# Nanobody substitutions against peptidoglycan-associated lipoprotein

The target is peptidoglycan-associated lipoprotein from Betaproteobacteria.

Target sequence: MLKQSLSALAVVTLLAACASTKPADPNANANAAGANQGATAGQMTSGNVDPLKDPNNILSKRSVYFDFDSSAVKGEYRPVVEAHAQYLKQNTARKAQIQGNTDARGSREYNLALGQRRSESVKQAMRVLGVPEAQLEAVSFGKEKPRATGTTAADYAENRRADVVYDGE

Starting nanobody, numbered sequentially along the chain: QLQLVESGGGLVQPGGSLRLSCEASGFALSNRLMYWYRQAPGKQRELVAFIFPSGSKYYADSVKGRFTISRDNAKNTVYLQMNSLRPEDTAIYYCVTAELSGRWLHMYWGKGTPVTVSS

Predicted structure:
């Protein structure tokens, strides 16, 4: 899996380059995702806003959530997956790491493996949508990097997720 | 710099055994989660096993009961003992570790050691 993300090793280029690469983030390219789509009434965003950071843009949604003990990508997250897949296809130099996470129940070992299956499920969904393998890497934190640290059902639900993280972030 | 060097691969008959070694340099593996992955010809890489600093271990179902991961912190080395080898275990085996920098998990791969199981 990770070897076909040879460009994950190009993470080196991405991370080493991010501060000094001369911003491969050309939302400055003015053609940011959707630049050629024509404005709707009220114009979605100005040309200088990074769509990944614009709270009004679906691309600011970075997480796909999962049911307990599941790695299936639920239909309600299809729009998020599709938006990021389209963004990656339009920005062929960008790379994304899909980071799988679990809630705290169960062993560390079980959860590291479950997180990997979650990230692979999202990666595969993007691959089906046409994103090249070289732009994607699926990894896992298991339960080791919780977003929510409590033990309520809501905390557990928040941690059952896969996050889309872009190079340079 | 951080390097991982695998060794111990080779040609072996079905039912045989091999012991893979992964010597780390540039960091102490005693505090690191260490993995073994493999990639068969024409297939995607797959996770085989991992070992936490605590010594807790995981094995993929396809190798459970036949493979054993271990570490020797004094030699800065991780091992994969492979017993009862089958033709489907034929692959390049990679030693891997990860390091978080910012929000990106950097995966560091060794060069791999080939294992061929055939009669």
């Amino acid at each position: 899996m990770l070897k076909q993300s040879l460009s994950a090793l190009a993470v080196v280029t991405l991370l080493a380059a991010c501060a000094s690469t001369k911003p491969a983030d050309p939302n400055a390219n003015a053609n940011a995702a959707g630049a050629n789509q024509g404005a709707t009434a009220g114009q979605m965003t100005s040309g200088n806003v990074d769509p990944l950071k614009d709270p009004n843009n679906i691309l600011s949604k970075r997480s796909v959530y999962f049911d307990f003990d599941s790695s299936a990508v639920k239909g309600e997250y299809r729009p998020v997956v599709e938006a990021h897949a389209q963004y990656l296809k339009q920005n062929t130099a960008r790379k994304a790491q899909i980071q799988g996470n679990t809630d705290a129940r169960g062993s560390r070992e079980y959860n590291l493996a479950l997180g990997q299956r979650r990230s692979e499920s999202v990666k595969q969904a993007m691959r089906v949508l046409g994103v090249p393998e070289a732009q994607l890497e699926a990894v896992s934190f298991g339960k080791e990097k919780p977003r929510a640290t409590g033990t309520t059902a809501a905390d557990y639900a928040e941690n059952r997720r896969a996050d889309v993280v872009y190079d340079g972030e | 710099q951080l390097q991982l060097v695998e060794s111990g691969g080779g040609l072996v008959q079905p039912g045989g055994s091999l012991r893979l070694s992964c010597e780390a340099s540039g960091f102490a593996l005693s505090n690191r989660l260490m993995y073994w992955y493999r990639q068969a010809p024409g297939k995607q890489r797959e996770l085989v096993a991992f070992i936490f600093p605590s010594g807790s271990k995981y094995y993929a179902d396809s190798v459970k009961g036949r493979f054993t991961i271990s570490r020797d912190n004094a030699k800065n080395t991780v091992y994969l003992q492979m017993n009862s080898l089958r033709p489907e275990d034929t692959a390049i085996y990679y030693c891997v570790t990860a390091e978080l920098s910012g929000r990106w998990l950097h995966m560091y791969w060794g060069k791999g050691t080939p294992v061929t199981v055939s009669s």

All structures and binding outcomes here are computed predictions, not measurements.

## Round 1: F52->E + S56->N

The predicted outcome of F52->E + S56->N is no real change in binding. In CDR2, F52 lies against target R108, E109 and L112, whereas E52 makes only a salt bridge to R108. N56 gives up the hydrogen bond from S56 to target E109. The pose shifts, and binder Y58 leaves target A113 to hydrogen-bond with R108. The gains may simply offset the losses. The starting design remains the current lead.

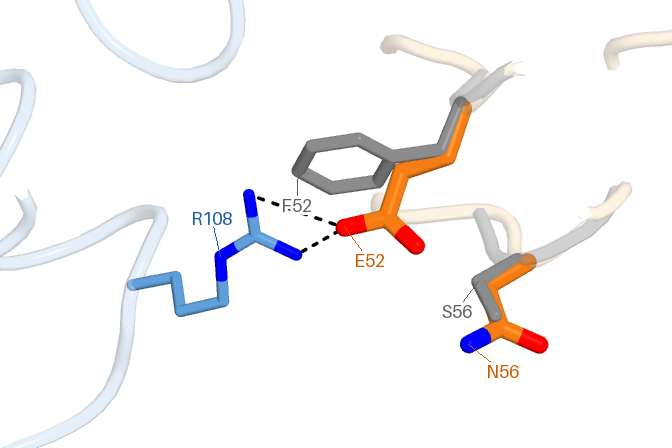
F52->E + S56->N near target R108, with the old binder laid onto the new pose; old side chains are gray, new ones orange and target residues blue. Dashes in these pictures mark polar contacts in a single prediction; the text goes by what most predictions agree on, which may be fewer bonds.

## Round 2: R32->Y + F52->Y

The R32->Y + F52->Y mutant is predicted to bind far more avidly than the current lead. CDR1 position 32 has no steady contact before or after, and Y52 keeps the ring's contacts with target R108, E109 and L112. The benefit may come from the shifted pose, which adds hydrogen bonds from binder Q44 to target Q124 and from binder S54 to target R108. Neither substitution can be credited alone, and both carry forward.

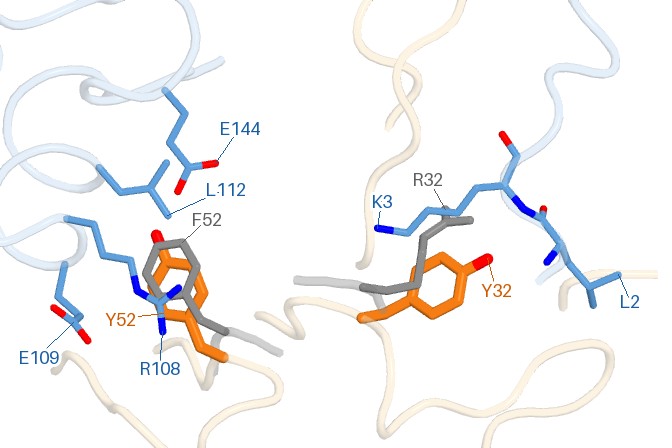
R32->Y + F52->Y, with target residues including R108, E109 and L112.

## Round 3: L33->I + Y58->W

With L33->I + Y58->W, the binder is expected to grip the target better. In CDR1, L33 only grazes target L112, while I33 settles against both L112 and L9. In CDR2, W58 keeps the contact with target A113 and also reaches E109. A differently branched side chain and a larger ring plausibly fit this target helix more closely. The pair joins the current lead.

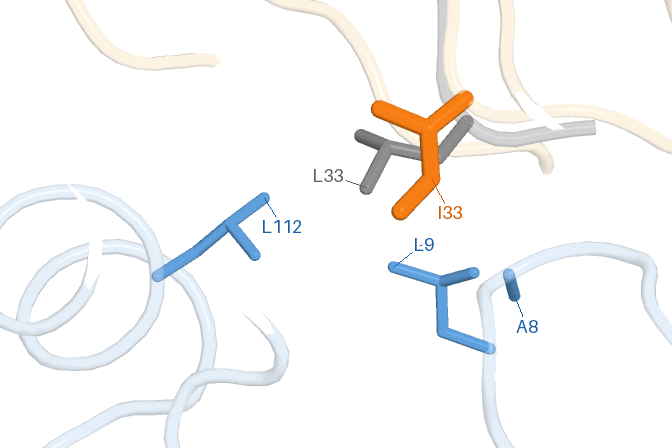
L33->I beside target A8, L9 and L112.

## Round 4: R103->Y + M107->N

Relative to the current lead, R103->Y + M107->N gives a far poorer predicted binder. In the lead's CDR3, R103 touches target V165 and has a backbone hydrogen bond to Q99, while M107 rests on target E137 and V139. The variant cannot be placed reliably, so its contacts are unknown. Short, polar asparagine may cover the valine poorly, but the tyrosine could also be responsible. Both are dropped.

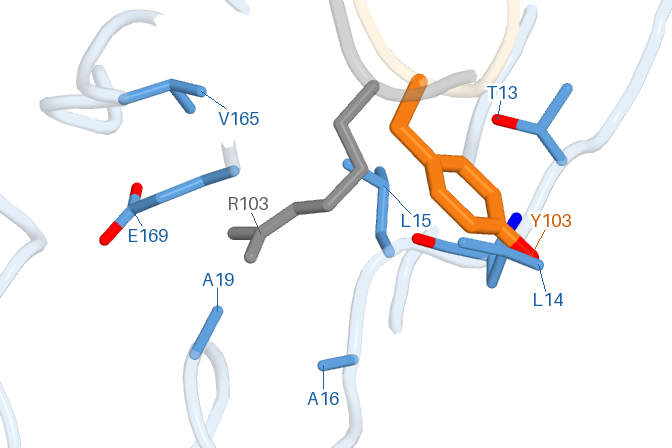
R103->Y laid onto the earlier pose, with target residues including V165 and E169.

## Round 5: W58->R + E99->A

Against the target, W58->R + E99->A makes for a much worse binder in the model. R58 still touches target E109, but loses A113 and brings a positive charge near target R108. In CDR3, A99 loses the contact E99 has with target L6. Binder R103 gains a salt bridge to target E169 as the pose moves, yet binder Y52 leaves target E109 and L112. Repulsion and lost packing are likely contributors, and the current lead stands.

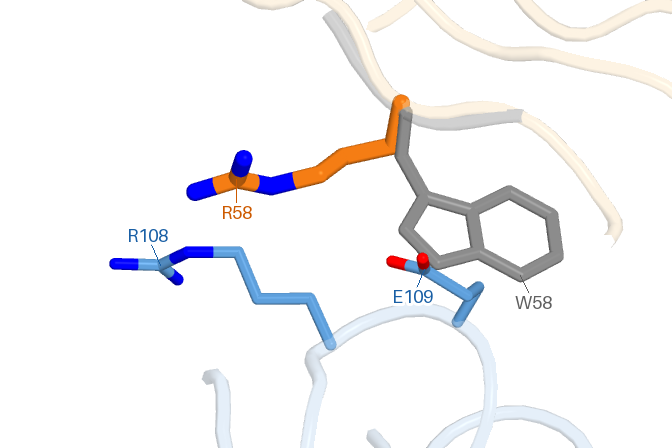
W58->R near target R108 and E109, with the old binder laid onto the new pose.

## Round 6: F27->I + Y35->W

The computed outcome of F27->I + Y35->W is a large loss of binding. Both sit in CDR1, where position 27 has no steady target contact in either form. Y35 lies against target L112, while W35 meets target L9 instead, in a shifted pose. The bulkier ring may not fit beside the helix, or replacing F27 may disturb the loop. Neither is kept.

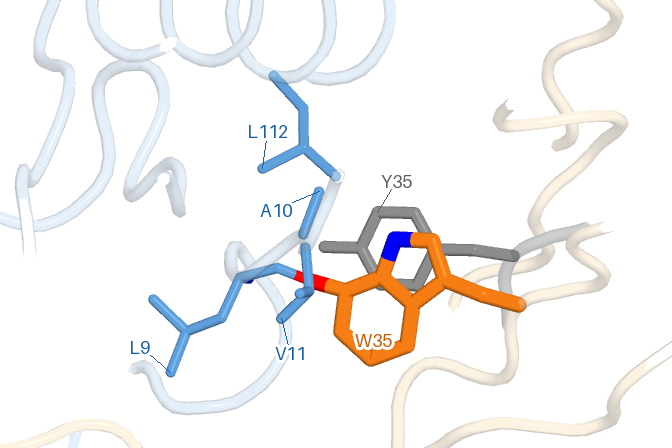
Y35->W with target L9, A10, V11 and L112.

## Round 7: A98->F + R103->N

The A98->F + R103->N mutant is expected to bind far less avidly than the current lead. In CDR3, F98 reaches target V139, where alanine has no steady contact. N103 keeps the backbone hydrogen bond to target Q99 and trades contact with V165 for a hydrogen bond to the E169 backbone. These contacts do not explain the loss well, though the altered pose puts binder R45 near the like-charged target K123. The current lead is unchanged.

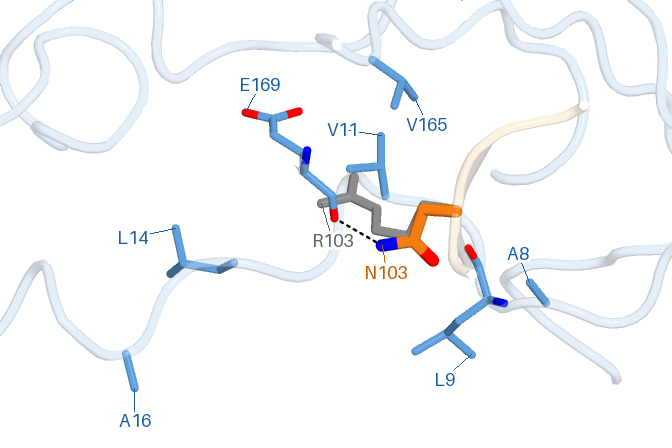
R103->N with target residues including L14, V165 and E169.

## Round 8: I33->L + F50->I

With I33->L + F50->I, the modelled grip on the target is much worse. L33 loses the isoleucine's contacts with target L9 and L112. In CDR2, I50 still meets target L112 but no longer spans to E109. The pose shifts, and binder Q44 and S54 lose their hydrogen bonds to the target. This suggests that shape matters at the helix, beyond being hydrophobic. The lead keeps I33 and F50.

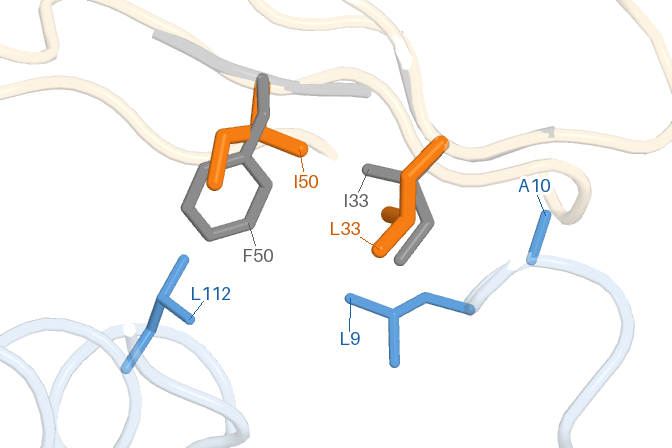
I33->L + F50->I near target L9, A10 and L112, with the old binder laid onto the new pose.

## Round 9: N31->S + R103->N

Relative to the current lead, N31->S + R103->N gives a roughly equivalent predicted binder. In CDR1, S31 loses only a glancing contact with target S7. N103 leaves target V165 but preserves the backbone hydrogen bond to Q99. The arginine side chain therefore looks dispensable, which points toward A98->F as the problem in round 7. The pair is not adopted.

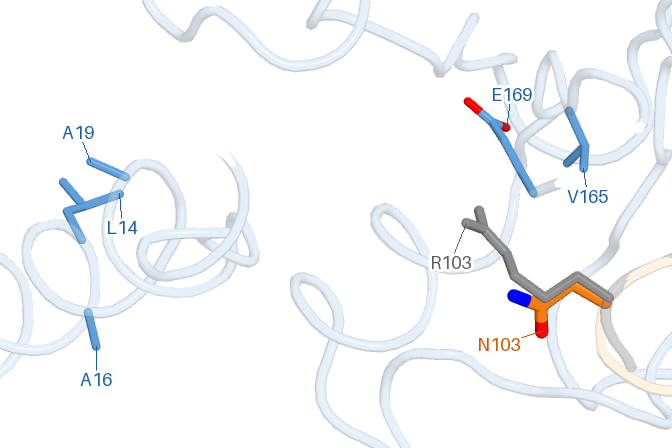
R103->N with target L14, A16, A19, V165 and E169.

## Round 10: S56->K + L105->F

Against the target, S56->K + L105->F is predicted to make a far worse binder. K56 touches target E109 but loses the serine's hydrogen bond, and forms no salt bridge despite the opposite charges. In CDR3, F105 retains the contacts with target Q97, V139 and F141 but loses L9. Binder S54 also loses its bond to target R108. Either larger side chain could be displacing the binder, and neither carries forward.

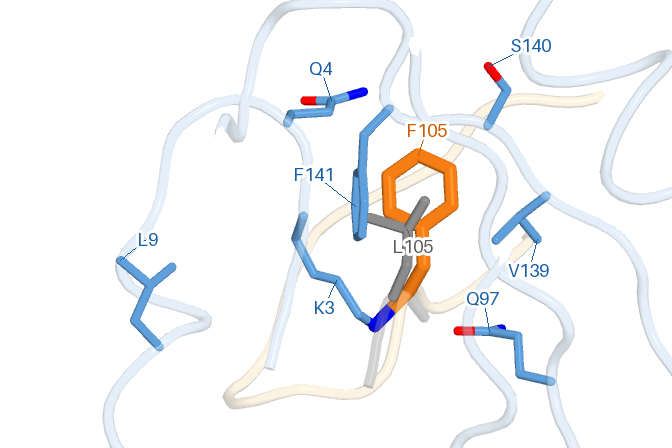
L105->F with target residues including L9, Q97, V139 and F141.

## Round 11: Y52->H + S54->I

The modelled outcome of Y52->H + S54->I is a large loss of binding. H52 touches only target R108, giving up E109 and L112. I54 has no hydroxyl to hydrogen-bond with target R108 and makes no steady contact. CDR2 thus loses both packing and a polar link to the helix, which probably accounts for the drop. The current lead stays.

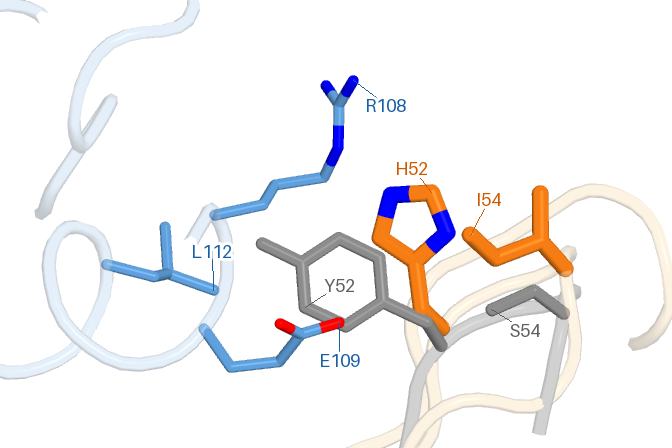
Y52->H + S54->I beside target R108, E109 and L112.

## Round 12: L100->E + R103->N

The L100->E + R103->N mutant is predicted to bind more avidly than the current lead. In CDR3, E100 lies against target F141 as leucine does, and its carboxylate adds a salt bridge to target K145. N103 keeps the backbone bond to target Q99, leaves V165 and hydrogen-bonds to the E169 backbone. Since earlier pairs containing N103 bring no gain, the salt bridge is the likelier cause, although it is never tested alone. Both substitutions enter the current lead.

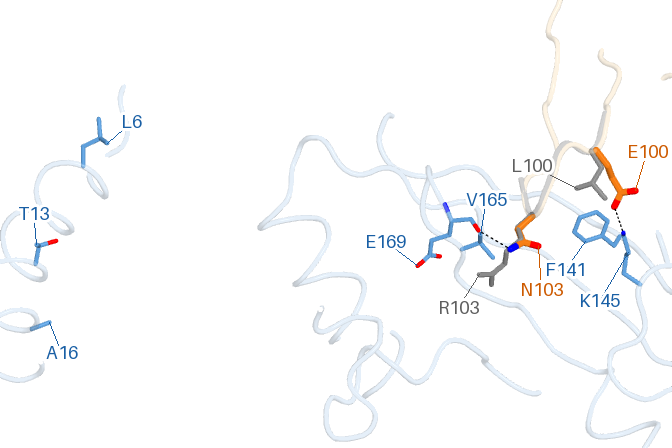
L100->E + R103->N with target residues including F141, K145, V165 and E169.

## Round 13: W58->K + W104->R

With W58->K + W104->R, the binder is expected to grip the target far worse. In the lead, W58 covers target E109 and A113, and W104 in CDR3 nestles among target A96, Q97, V165, Y166 and D167. No dependable pose emerges for the variant. Flexible, positively charged side chains presumably cannot replace these broad rings, though the two effects cannot be separated. Both tryptophans stay.

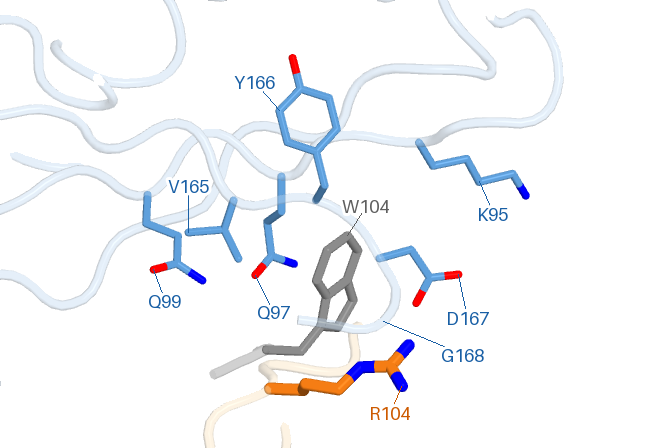
W104->R laid onto the earlier pose, with target residues including Q97, V165, Y166 and D167.

## Round 14: E100->D + L105->T

Relative to the current lead, E100->D + L105->T yields a much poorer binder in the prediction. D100 keeps the salt bridge to target K145, and T105 keeps its contact with target V139 and backbone bond to Q97. However, both shorter side chains lose target F141, and binder R45 moves near target K123. The polar bonds apparently cannot make up for uncovering the aromatic ring. The pair is dropped.

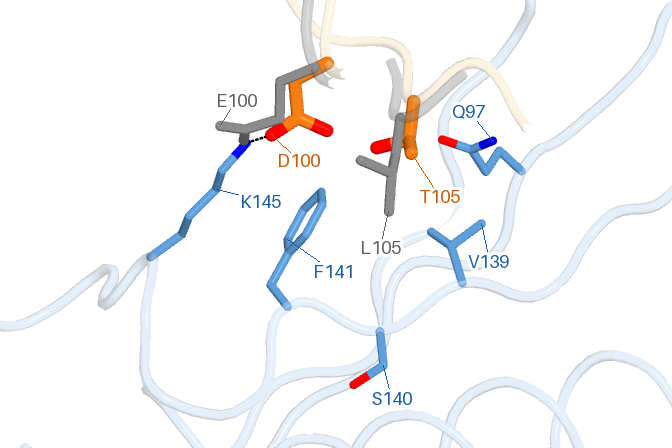
E100->D + L105->T with target Q97, V139, S140, F141 and K145.

## Round 15: K57->V + M107->H

Against the target, K57->V + M107->H makes for a worse predicted binder. CDR2 position 57 only brushes target E109 in either form. H107 stays on target V139 and replaces the methionine's packing against E137 with a hydrogen bond. The contacts offer no clear explanation, though flexible, nonpolar methionine may suit this strand better. Neither substitution is kept.

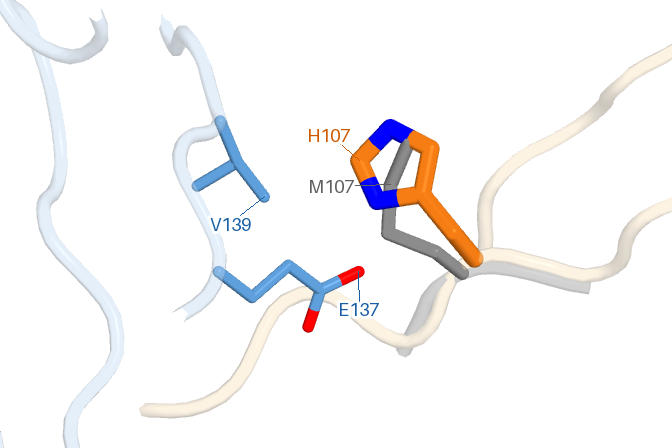
M107->H beside target E137 and V139.

## The final design

The best design comes from round 12 and carries R32->Y + L33->I + F52->Y + Y58->W + L100->E + R103->N. It is predicted to bind far better than the start, with a confidently modelled interface.

Final sequence: QLQLVESGGGLVQPGGSLRLSCEASGFALSNYIMYWYRQAPGKQRELVAFIYPSGSKWYADSVKGRFTISRDNAKNTVYLQMNSLRPEDTAIYYCVTAEESGNWLHMYWGKGTPVTVSS

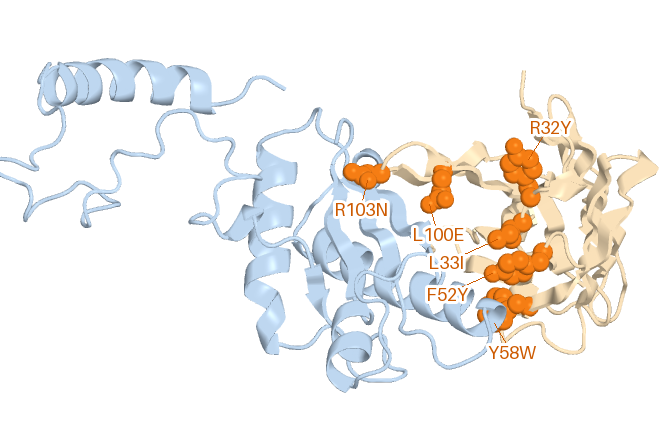
The final complex, with the target pale blue, the binder pale orange and side chains that differ from the start as orange spheres.

## What this target wants from a binder

At the target helix bearing R108, E109, L112 and A113, the predictions favor close nonpolar packing from binder I33 and the aromatics Y35, F50, Y52 and W58. Small hydroxyl side chains, S54 and S56, supply hydrogen bonds to target R108 and E109. From the framework, L47 and Q44 meet target Q116 and Q124 respectively.

Along the target strands, the predictions favor a broad ring at binder 104, leucine at 105 and methionine at 107, with backbone hydrogen bonds from 103 and 105 to target Q99 and Q97. Binder 103 accepts arginine or asparagine. Glutamate suits binder 100, being long enough to cover target F141 while pairing with K145.

Because substitutions come in pairs, what to avoid is inferred. The predictions disfavor positive charges at binder 56, 58 and 104, extra bulk at 35 and 98, smaller replacements for F50 and Y52, polar residues at 107, and shortening 100 and 105 until they no longer reach target F141.